The target is a YolD-like family protein from Staphylococcus: MIPEQYERINAFIENQNKITMPSLSDDQFNILNRRLIEKYTTHQLAMISYFRNGTIHSIAAYIKRIDTLKRYITISNENGSQTMKLKFAVLCYIE

The starting binder is a nanobody of 113 residues: EVQLVESGGGVVQPGGSLRLSCVASRIDVSLTNMAWYRQTPGNQRDWLATIPVVGSPRYADSVKGRFTVSRDNAKNTVYLQMNSLRPEDTALYYCRDEFSDYWGQGTLVTVSS

Backbone model:
Amino acid sequence: MIPEQYERINAFIENQNKITMPSLSDDQFNILNRRLIEKYTTHQLAMISYFRNGTIHSIAAYIKRIDTLKRYITISNENGSQTMKLKFAVLCYIE
Amino acid sequence: EVQLVESGGGVVQPGGSLRLSCVASRIDVSLTNMAWYRQTPGNQRDWLATIPVVGSPRYADSVKGRFTVSRDNAKNTVYLQMNSLRPEDTALYYCRDEFSDYWGQGTLVTVSS
């Protein structure tokens, strides 16, 4: 098998692993909202699943801010030294 | 205790419009899912619309395109804008805090020719 064929096969496999943003059912959406507020108000560590670049990612983080006007959350590690913003639109579930 | 007070009900002709208000106390309307329901005598309360913390408002098929739910965080108030009203929209309208399961007392809407 020539190197060119390996590149085409690998690109094909990689593309097959990508998904589109999952549609949340009404029940899943209600759970997402309830868990978000629970973790935010209790200041507990959350496992946050979000959609990015064709895949679902998970991160253990604290929810530090909910901005309903700009529609994002700010999450951080325990001591706040690393922060990340996630748009509402990419959130899949929180546990 | 949470208190929800609906207002803005009244009598309107078919095709008319009303805006209902739900003023909340002891909760932050921006940090809960707020919903509108309605009830006719002898029936269960019917869900109409929900404005969530995360995501877009959702509507029952019977009101989609005619009703709009919105939120004013500064006034801690949720609104239901009702357009193109029909006689079958006549009901007692309630707001609800979906996370704490508190209900308002309701405001009466009458649509009659």

Numbering runs sequentially along each chain, with no antibody scheme. The structures and binding effects that follow all come from computation, and none is measured.

The site is mostly helical. The target's Asp26, Asn30, Asn33 and Arg34 offer charges and hydrogen bonds, while its Phe29, Leu32, Leu36, Ile37, Tyr40 and Phe88 offer nonpolar surface. Strand residue Ile66 and loop residues Thr68 and Leu91 complete it.

The starting nanobody, our first baseline, uses all three binding loops: CDR1 meets the target's Asn33 and Ile37, CDR2 its Asp26, Phe29, Asn33, Ile37 and Phe88, and CDR3 its Asn33, Arg34 and Ile37. Take care, because both chains have an Asn33.

## Design 1

Would G55T and R58G, both in CDR2, tighten or loosen the grip on the target? Loosen it, the model predicts, and it finds no reliable pose. The binder's Arg58 forms a salt bridge with the target's Asp26 and leans on Phe29, which glycine cannot do. Threonine also adds bulk where the binder's Gly55 skims Phe29 and Phe88. Either mutation could be responsible.

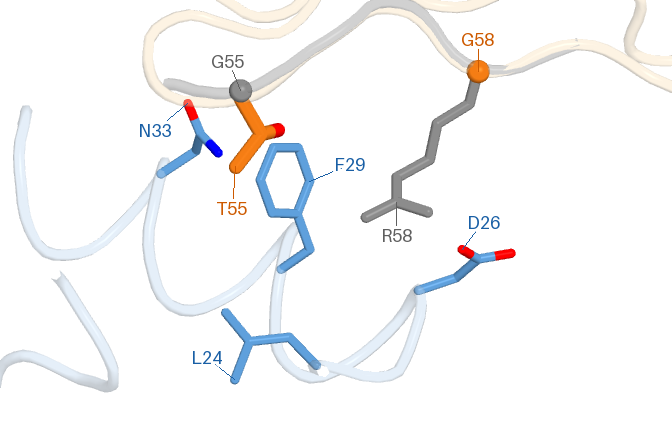
R58G and G55T laid onto the baseline pose near the target's Asp26 and Phe29, with old side chains gray, new ones orange and target residues blue. Only one of the repeated predictions is pictured each time, with dashes for its possible hydrogen bonds; the discussion ignores those that don't recur across predictions.

## Design 2

A quick check on R58N with F99Y: gain, loss, or wash? A predicted loss, with the placement uncertain. Asparagine lacks the charge to bridge to the target's Asp26. In CDR3, tyrosine adds a hydroxyl to a ring lying against the target's Asn33, Arg34 and Ile37. Losing Arg58 is common to both designs so far, which is suggestive but not proof.

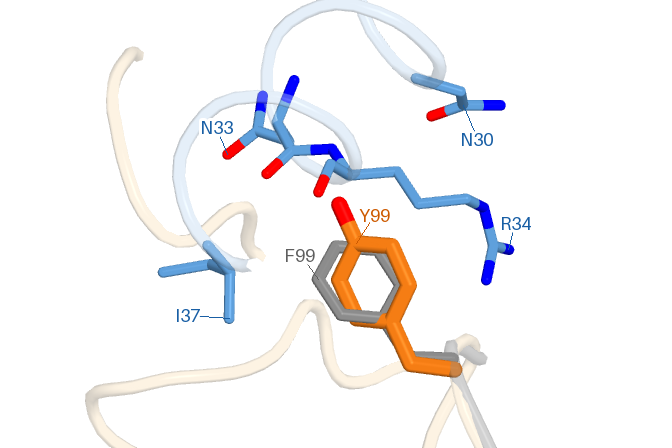
F99Y laid onto the baseline pose beside the target's Asn30, Asn33, Arg34 and Ile37.

## Design 3

Is there any binding penalty from L31I, P52Q, V53I and E98Q? None; the model predicts a bonus, and all four enter the baseline.

In CDR1, the binder's Leu31 touches the target's Ile37, whereas Ile31 meets Tyr40 and Ile66. In CDR2, Ile53 keeps valine's backbone hydrogen bond to the target's Asn33 and its contact with Ile37, and adds Phe88. The binder's Val54 now reaches the target's Leu32. Broader hydrophobic contact plausibly explains the gain, though no mutation is isolated.

There are trades, too. The binder's Gln52 only grazes the target's Phe29, where proline rested, and its Arg58 also leaves that ring. Its Gln98 hydrogen-bonds to the target's Asn30, while the CDR3 backbone bonds to Arg34 disappear.

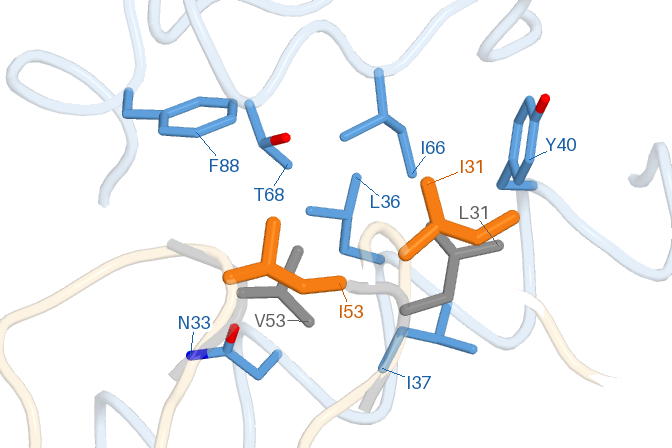
V53I and L31I among the target's Ile37, Tyr40, Ile66 and Phe88.

## Design 4

Do I31T and N33I, in CDR1, strengthen or weaken the hold? They weaken it greatly in the prediction, leaving no dependable pose. Threonine brings a hydroxyl to the target's Tyr40 and Ile66, while isoleucine replaces a polar neighbor of the target's Asn33. Both look like polarity mismatches, but we cannot separate them.

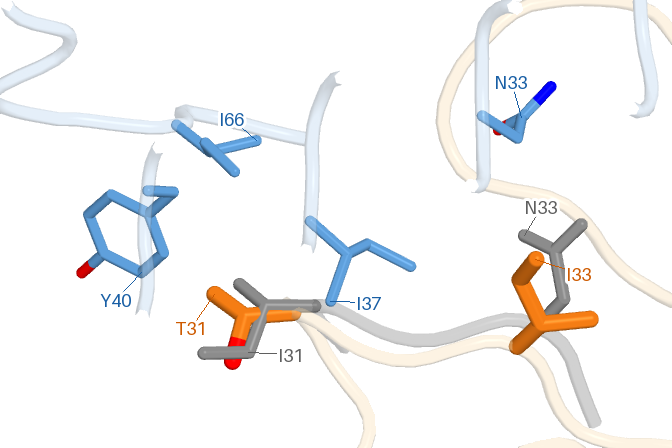
I31T and N33I beside the target's Asn33, Ile37, Tyr40 and Ile66.

## Design 5

What about N33D alone: gain, loss, or wash? A computed loss. The binder's new aspartate sits against the target's Asn33 just as asparagine does. The shape is similar and the charge is new, but the contacts do not explain the drop.

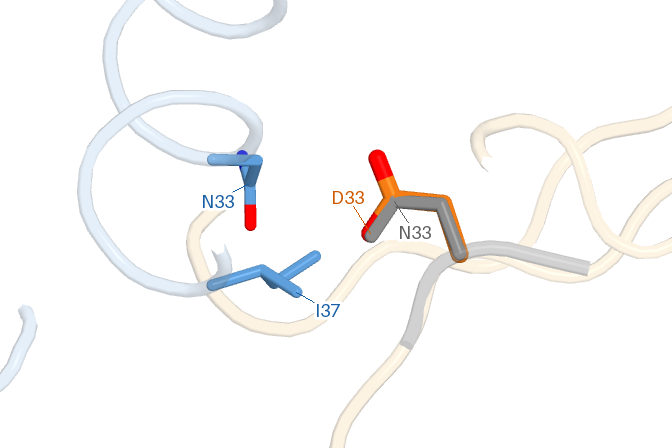
N33D next to the target's Asn33 and Ile37.

## Design 6

Does V54F carry a penalty? Yes, a large predicted one, and the model cannot place the binder with confidence. The binder's Val54 nestles among the target's Phe29, Leu32 and Phe88, with its backbone hydrogen-bonded to the target's Asn33. Phenylalanine is hydrophobic too, so the likely trouble is a ring too big for the space.

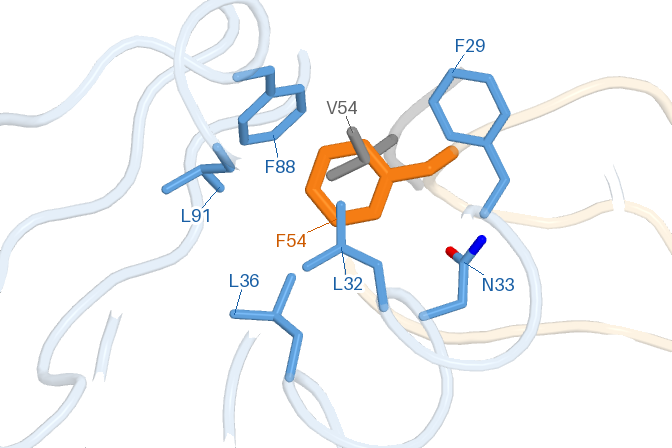
V54F among the target's Phe29, Leu32 and Phe88.

## Design 7

Would I53A tighten or loosen the grip? Loosen it sharply, by prediction, with no trustworthy pose left. Alanine could still offer a backbone hydrogen bond to the target's Asn33, but it lacks isoleucine's reach toward Ile37 and Phe88. This single mutation suggests that the side chain itself is an anchor.

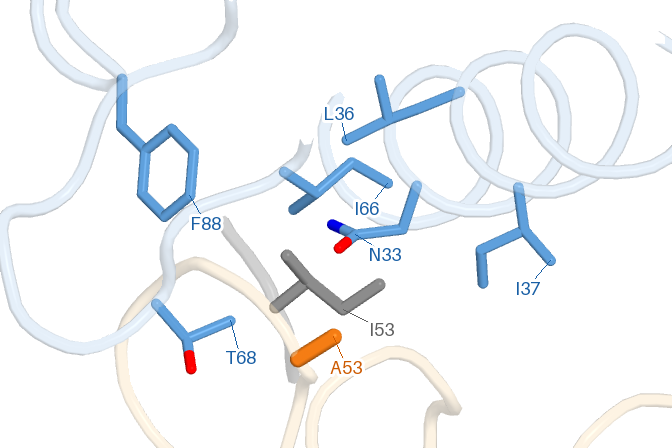
I53A laid onto the baseline pose near the target's Asn33, Ile37 and Phe88.

## Design 8

Take S30A, Q52M, V54R and F99V together: gain, loss, or wash? A heavy predicted loss, without a settled pose. The binder's Ser30 and Gln52 touch the target only lightly. Arginine, however, brings length and charge to the nonpolar spot by the target's Leu32 and Phe88, and valine offers its Arg34 and Ile37 less surface than phenylalanine. Design 6 makes V54R a natural suspect, but only a suspect.

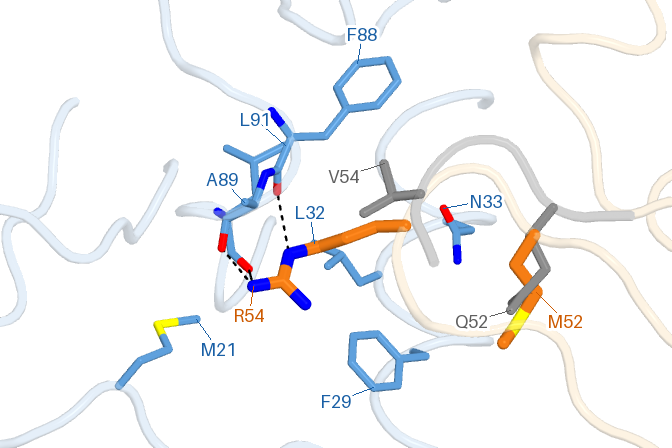
V54R and Q52M near the target's Phe29, Leu32, Asn33 and Phe88.

## Design 9

Any penalty from T32S, in CDR1? None; it is a predicted bonus, and Ser32 joins the baseline. Threonine and serine both just brush the target's Ile37, while the binder's Phe99 gains contact with the target's Asn30. Removing a methyl group may let the loops settle differently, but the local contact does not explain the gain.

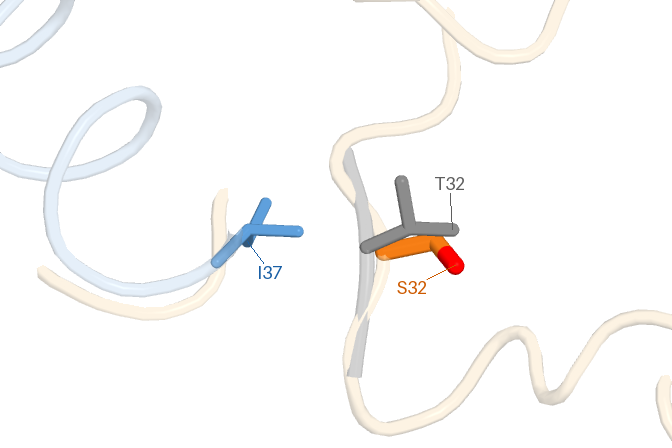
T32S beside the target's Ile37.

## Design 10

Would I31V, N33T, Q98L and F99S firm up or relax the grip? Relax it, the model says. The binder's Val31 still meets the target's Tyr40 and Ile66, but its Thr33 only grazes the target's Asn33. Leucine at 98 loses the hydrogen bond to the target's Asn30, and serine at 99 reduces a broad contact to a light touch on Ile37.

The binder's Gln52 gains contact with the target's Asn33, and its Arg58 bonds to Asn30 but gives up the Asp26 salt bridge. The losses seem to outweigh the gains.

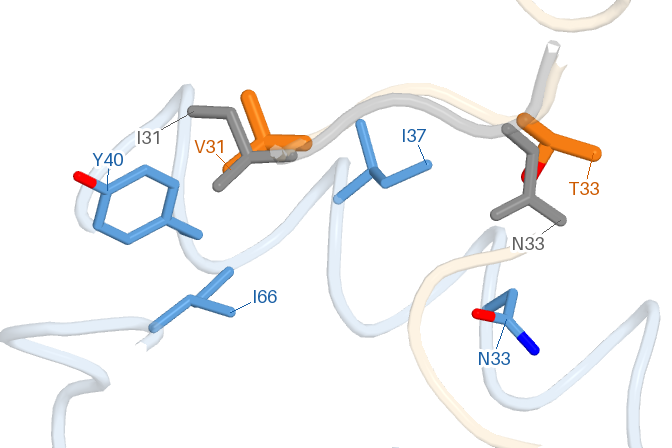
I31V and N33T near the target's Asn33, Ile37, Tyr40 and Ile66.

## Design 11

Now I31F, S32F, Q52Y and V54N: gain, loss, or wash? A large computed loss, and no convincing pose. Three aromatic rings arrive together, one replacing the binder's Gln52, which in this baseline hydrogen-bonds to the target's Asn33. Asparagine at 54 brings a polar amide to the target's Leu32 and Phe88. Crowding and mismatched polarity are both plausible causes.

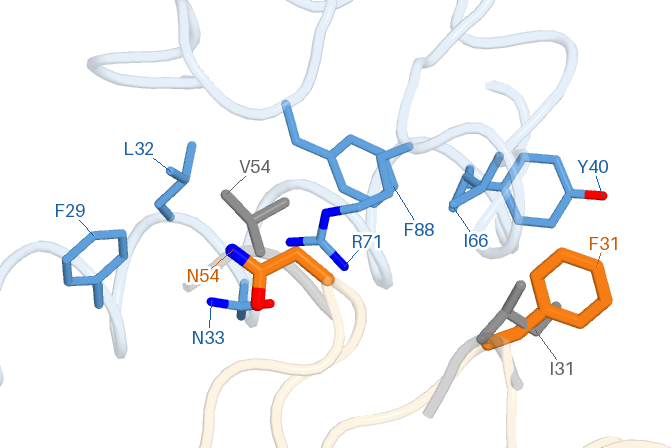
V54N and I31F laid onto the baseline pose near the target's Leu32, Tyr40, Ile66 and Phe88.

## Design 12

Is there a cost to S30A with F99I? Yes, a predicted penalty. Alanine skims the target's Thr68 as serine does. Isoleucine keeps phenylalanine's contacts with the target's Arg34 and Ile37, but not those with Asn30 and Asn33. The binder's Gln52 gains contact with the target's Asn33, yet its own Asn33 loses that contact and its Gln98 loses the bond to Asn30. This thinner interface may account for the drop.

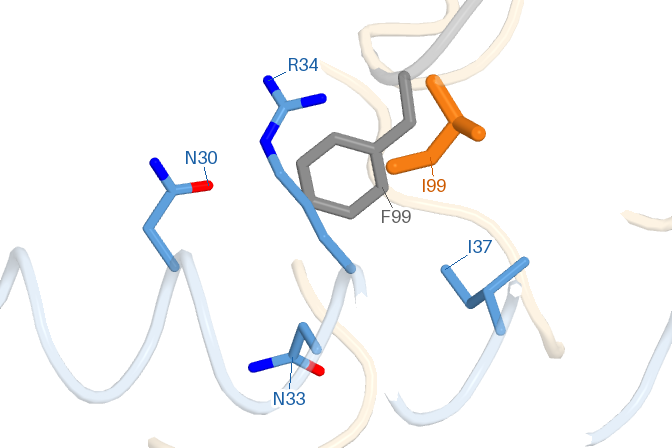
F99I beside the target's Asn30, Asn33, Arg34 and Ile37.

## Design 13

Would N33D with F99I tighten or loosen the grip? Tighten it, the model predicts, and both pass into the baseline. The binder's Asp33 touches the target's Asn33 more lightly than asparagine does, and Ile99 again keeps only the target's Arg34 and Ile37.

Look instead at CDR2. The binder's Gln52 and Arg58 both gain hydrogen bonds to the target's Asn30 as Gln98 lets go, and Gln52 settles against the target's Asn33. That rearrangement may supply the gain. Each mutation appears earlier in a design that fares worse, so context evidently matters.

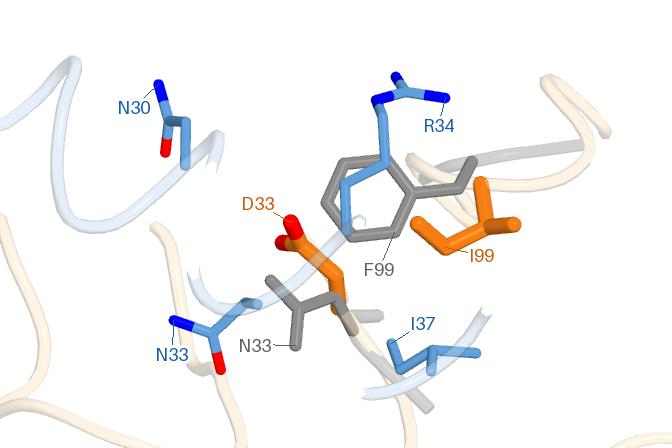
F99I and N33D near the target's Asn30, Asn33, Arg34 and Ile37.

## Design 14

Consider I31G, D33N, Q52P and I53V: gain, loss, or wash? A steep predicted loss, with the pose unresolved. Three of these restore starting residues, including the binder's Asn33. Proline cannot make glutamine's hydrogen bonds to the target's Asn30 and Asn33, and valine shortens a side chain that now touches the target's Leu36, Ile37, Ile66 and Phe88. Glycine offers its Tyr40 no side chain at all. The blame may be shared.

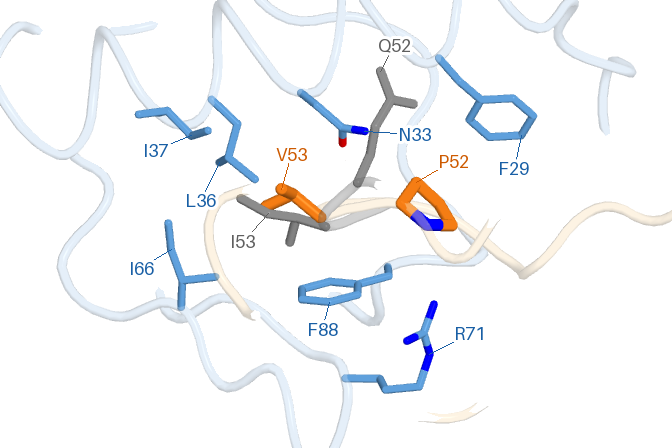
I53V and Q52P near the target's Asn33, Leu36, Ile37, Ile66 and Phe88.

## Design 15

Any penalty from S30Y, I31A, Q52V and R58K? Yes, a severe one in the model, which finds no firm placement. Tyrosine adds bulk near the target's Thr68, alanine offers less to its Tyr40 and Ile66, and valine cannot hydrogen-bond through its side chain. Lysine keeps the charge, but may not engage the target's Asp26 and Asn30 together as arginine does. No single cause is established.

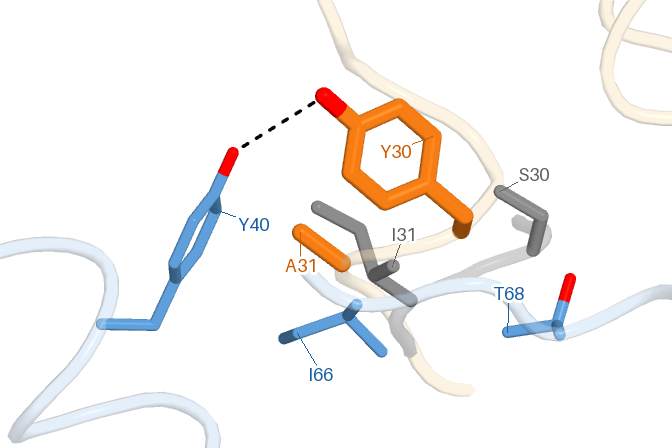
I31A and S30Y beside the target's Tyr40, Ile66 and Thr68.

## Design 16

Do S30Q and G55W strengthen or weaken the hold? They are predicted to weaken it greatly, and no credible pose emerges. The binder's Ser30 and Gly55 merely brush the target's Thr68 and Phe29, respectively, but light contact need not mean spare room. Glycine may also permit a backbone turn that tryptophan resists.

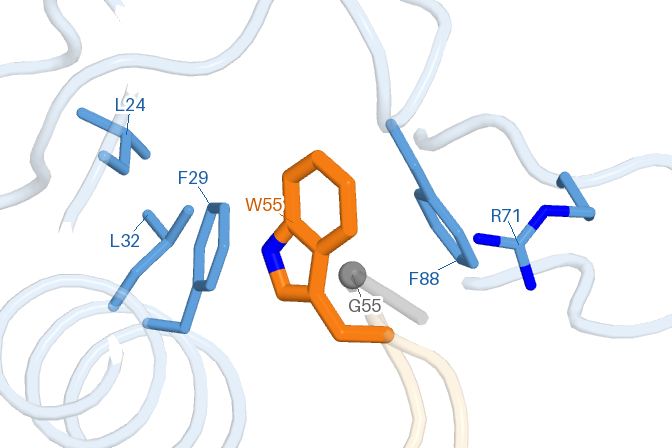
G55W near the target's Phe29, Leu32 and Phe88.

## Design 17

And I53L with G55Y: gain, loss, or wash? A major computed loss, with the binder's position in doubt. Leucine matches isoleucine in size but branches differently, so it may fit the target's Leu36, Ile37, Ile66 and Phe88 less well. Tyrosine replaces glycine beside the target's Phe29, and could equally be responsible.

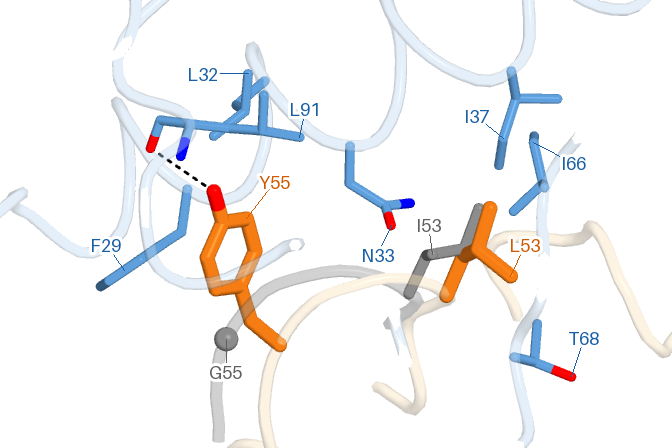
I53L and G55Y laid onto the baseline pose near the target's Phe29, Leu32, Ile37 and Ile66.

## Design 18

Does S100G, in CDR3, cost any binding? No penalty is predicted, and no bonus either. Neither serine nor glycine makes lasting contact with the target, which fits the unchanged result. The baseline keeps serine.

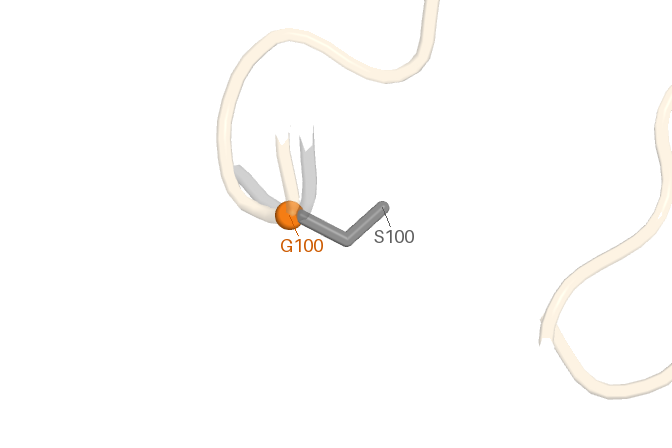
S100G, with no target residue close enough to be drawn.

## What the predictions favor

Design 13 is the best overall, with a confidently modelled interface and far better predicted binding than the start. It carries L31I, T32S, N33D, P52Q, V53I, E98Q and F99I.

Its sequence is: EVQLVESGGGVVQPGGSLRLSCVASRIDVSISDMAWYRQTPGNQRDWLATIQIVGSPRYADSVKGRFTVSRDNAKNTVYLQMNSLRPEDTALYYCRDQISDYWGQGTLVTVSS

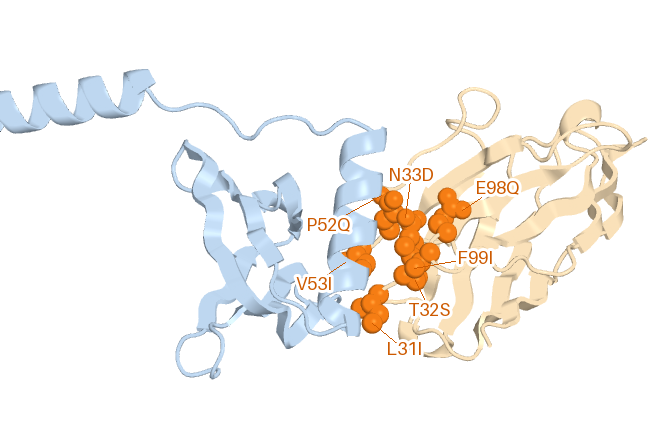
The whole final complex, with the target pale blue, the binder pale orange and side chains that differ from the start as orange spheres.

So what does this target want? The predictions favor branched hydrophobic side chains on the binder: Ile53 against the target's Leu36, Ile37, Ile66 and Phe88, Val54 against Leu32 and Phe88, and Ile31 against Tyr40 and Ile66. The backbone at 53 and 54 hydrogen-bonds to the target's Asn33.

Beside that core, they favor polar partners: the binder's Gln52 for the target's Asn30 and Asn33, Arg58 for Asp26 and Asn30, and framework Asn73 for Thr68. The binder's Ser32 is preferred to threonine, and its Ile99, against the target's Arg34 and Ile37, is favored when paired with Asp33.

The clearest things to avoid are shrinking the binder's Ile53 to alanine and enlarging its Val54 to phenylalanine. Every design that replaces Gly55, Arg58 or Ile31 is also predicted to bind less well, so the predictions favor keeping them, though that evidence comes only from combined mutations.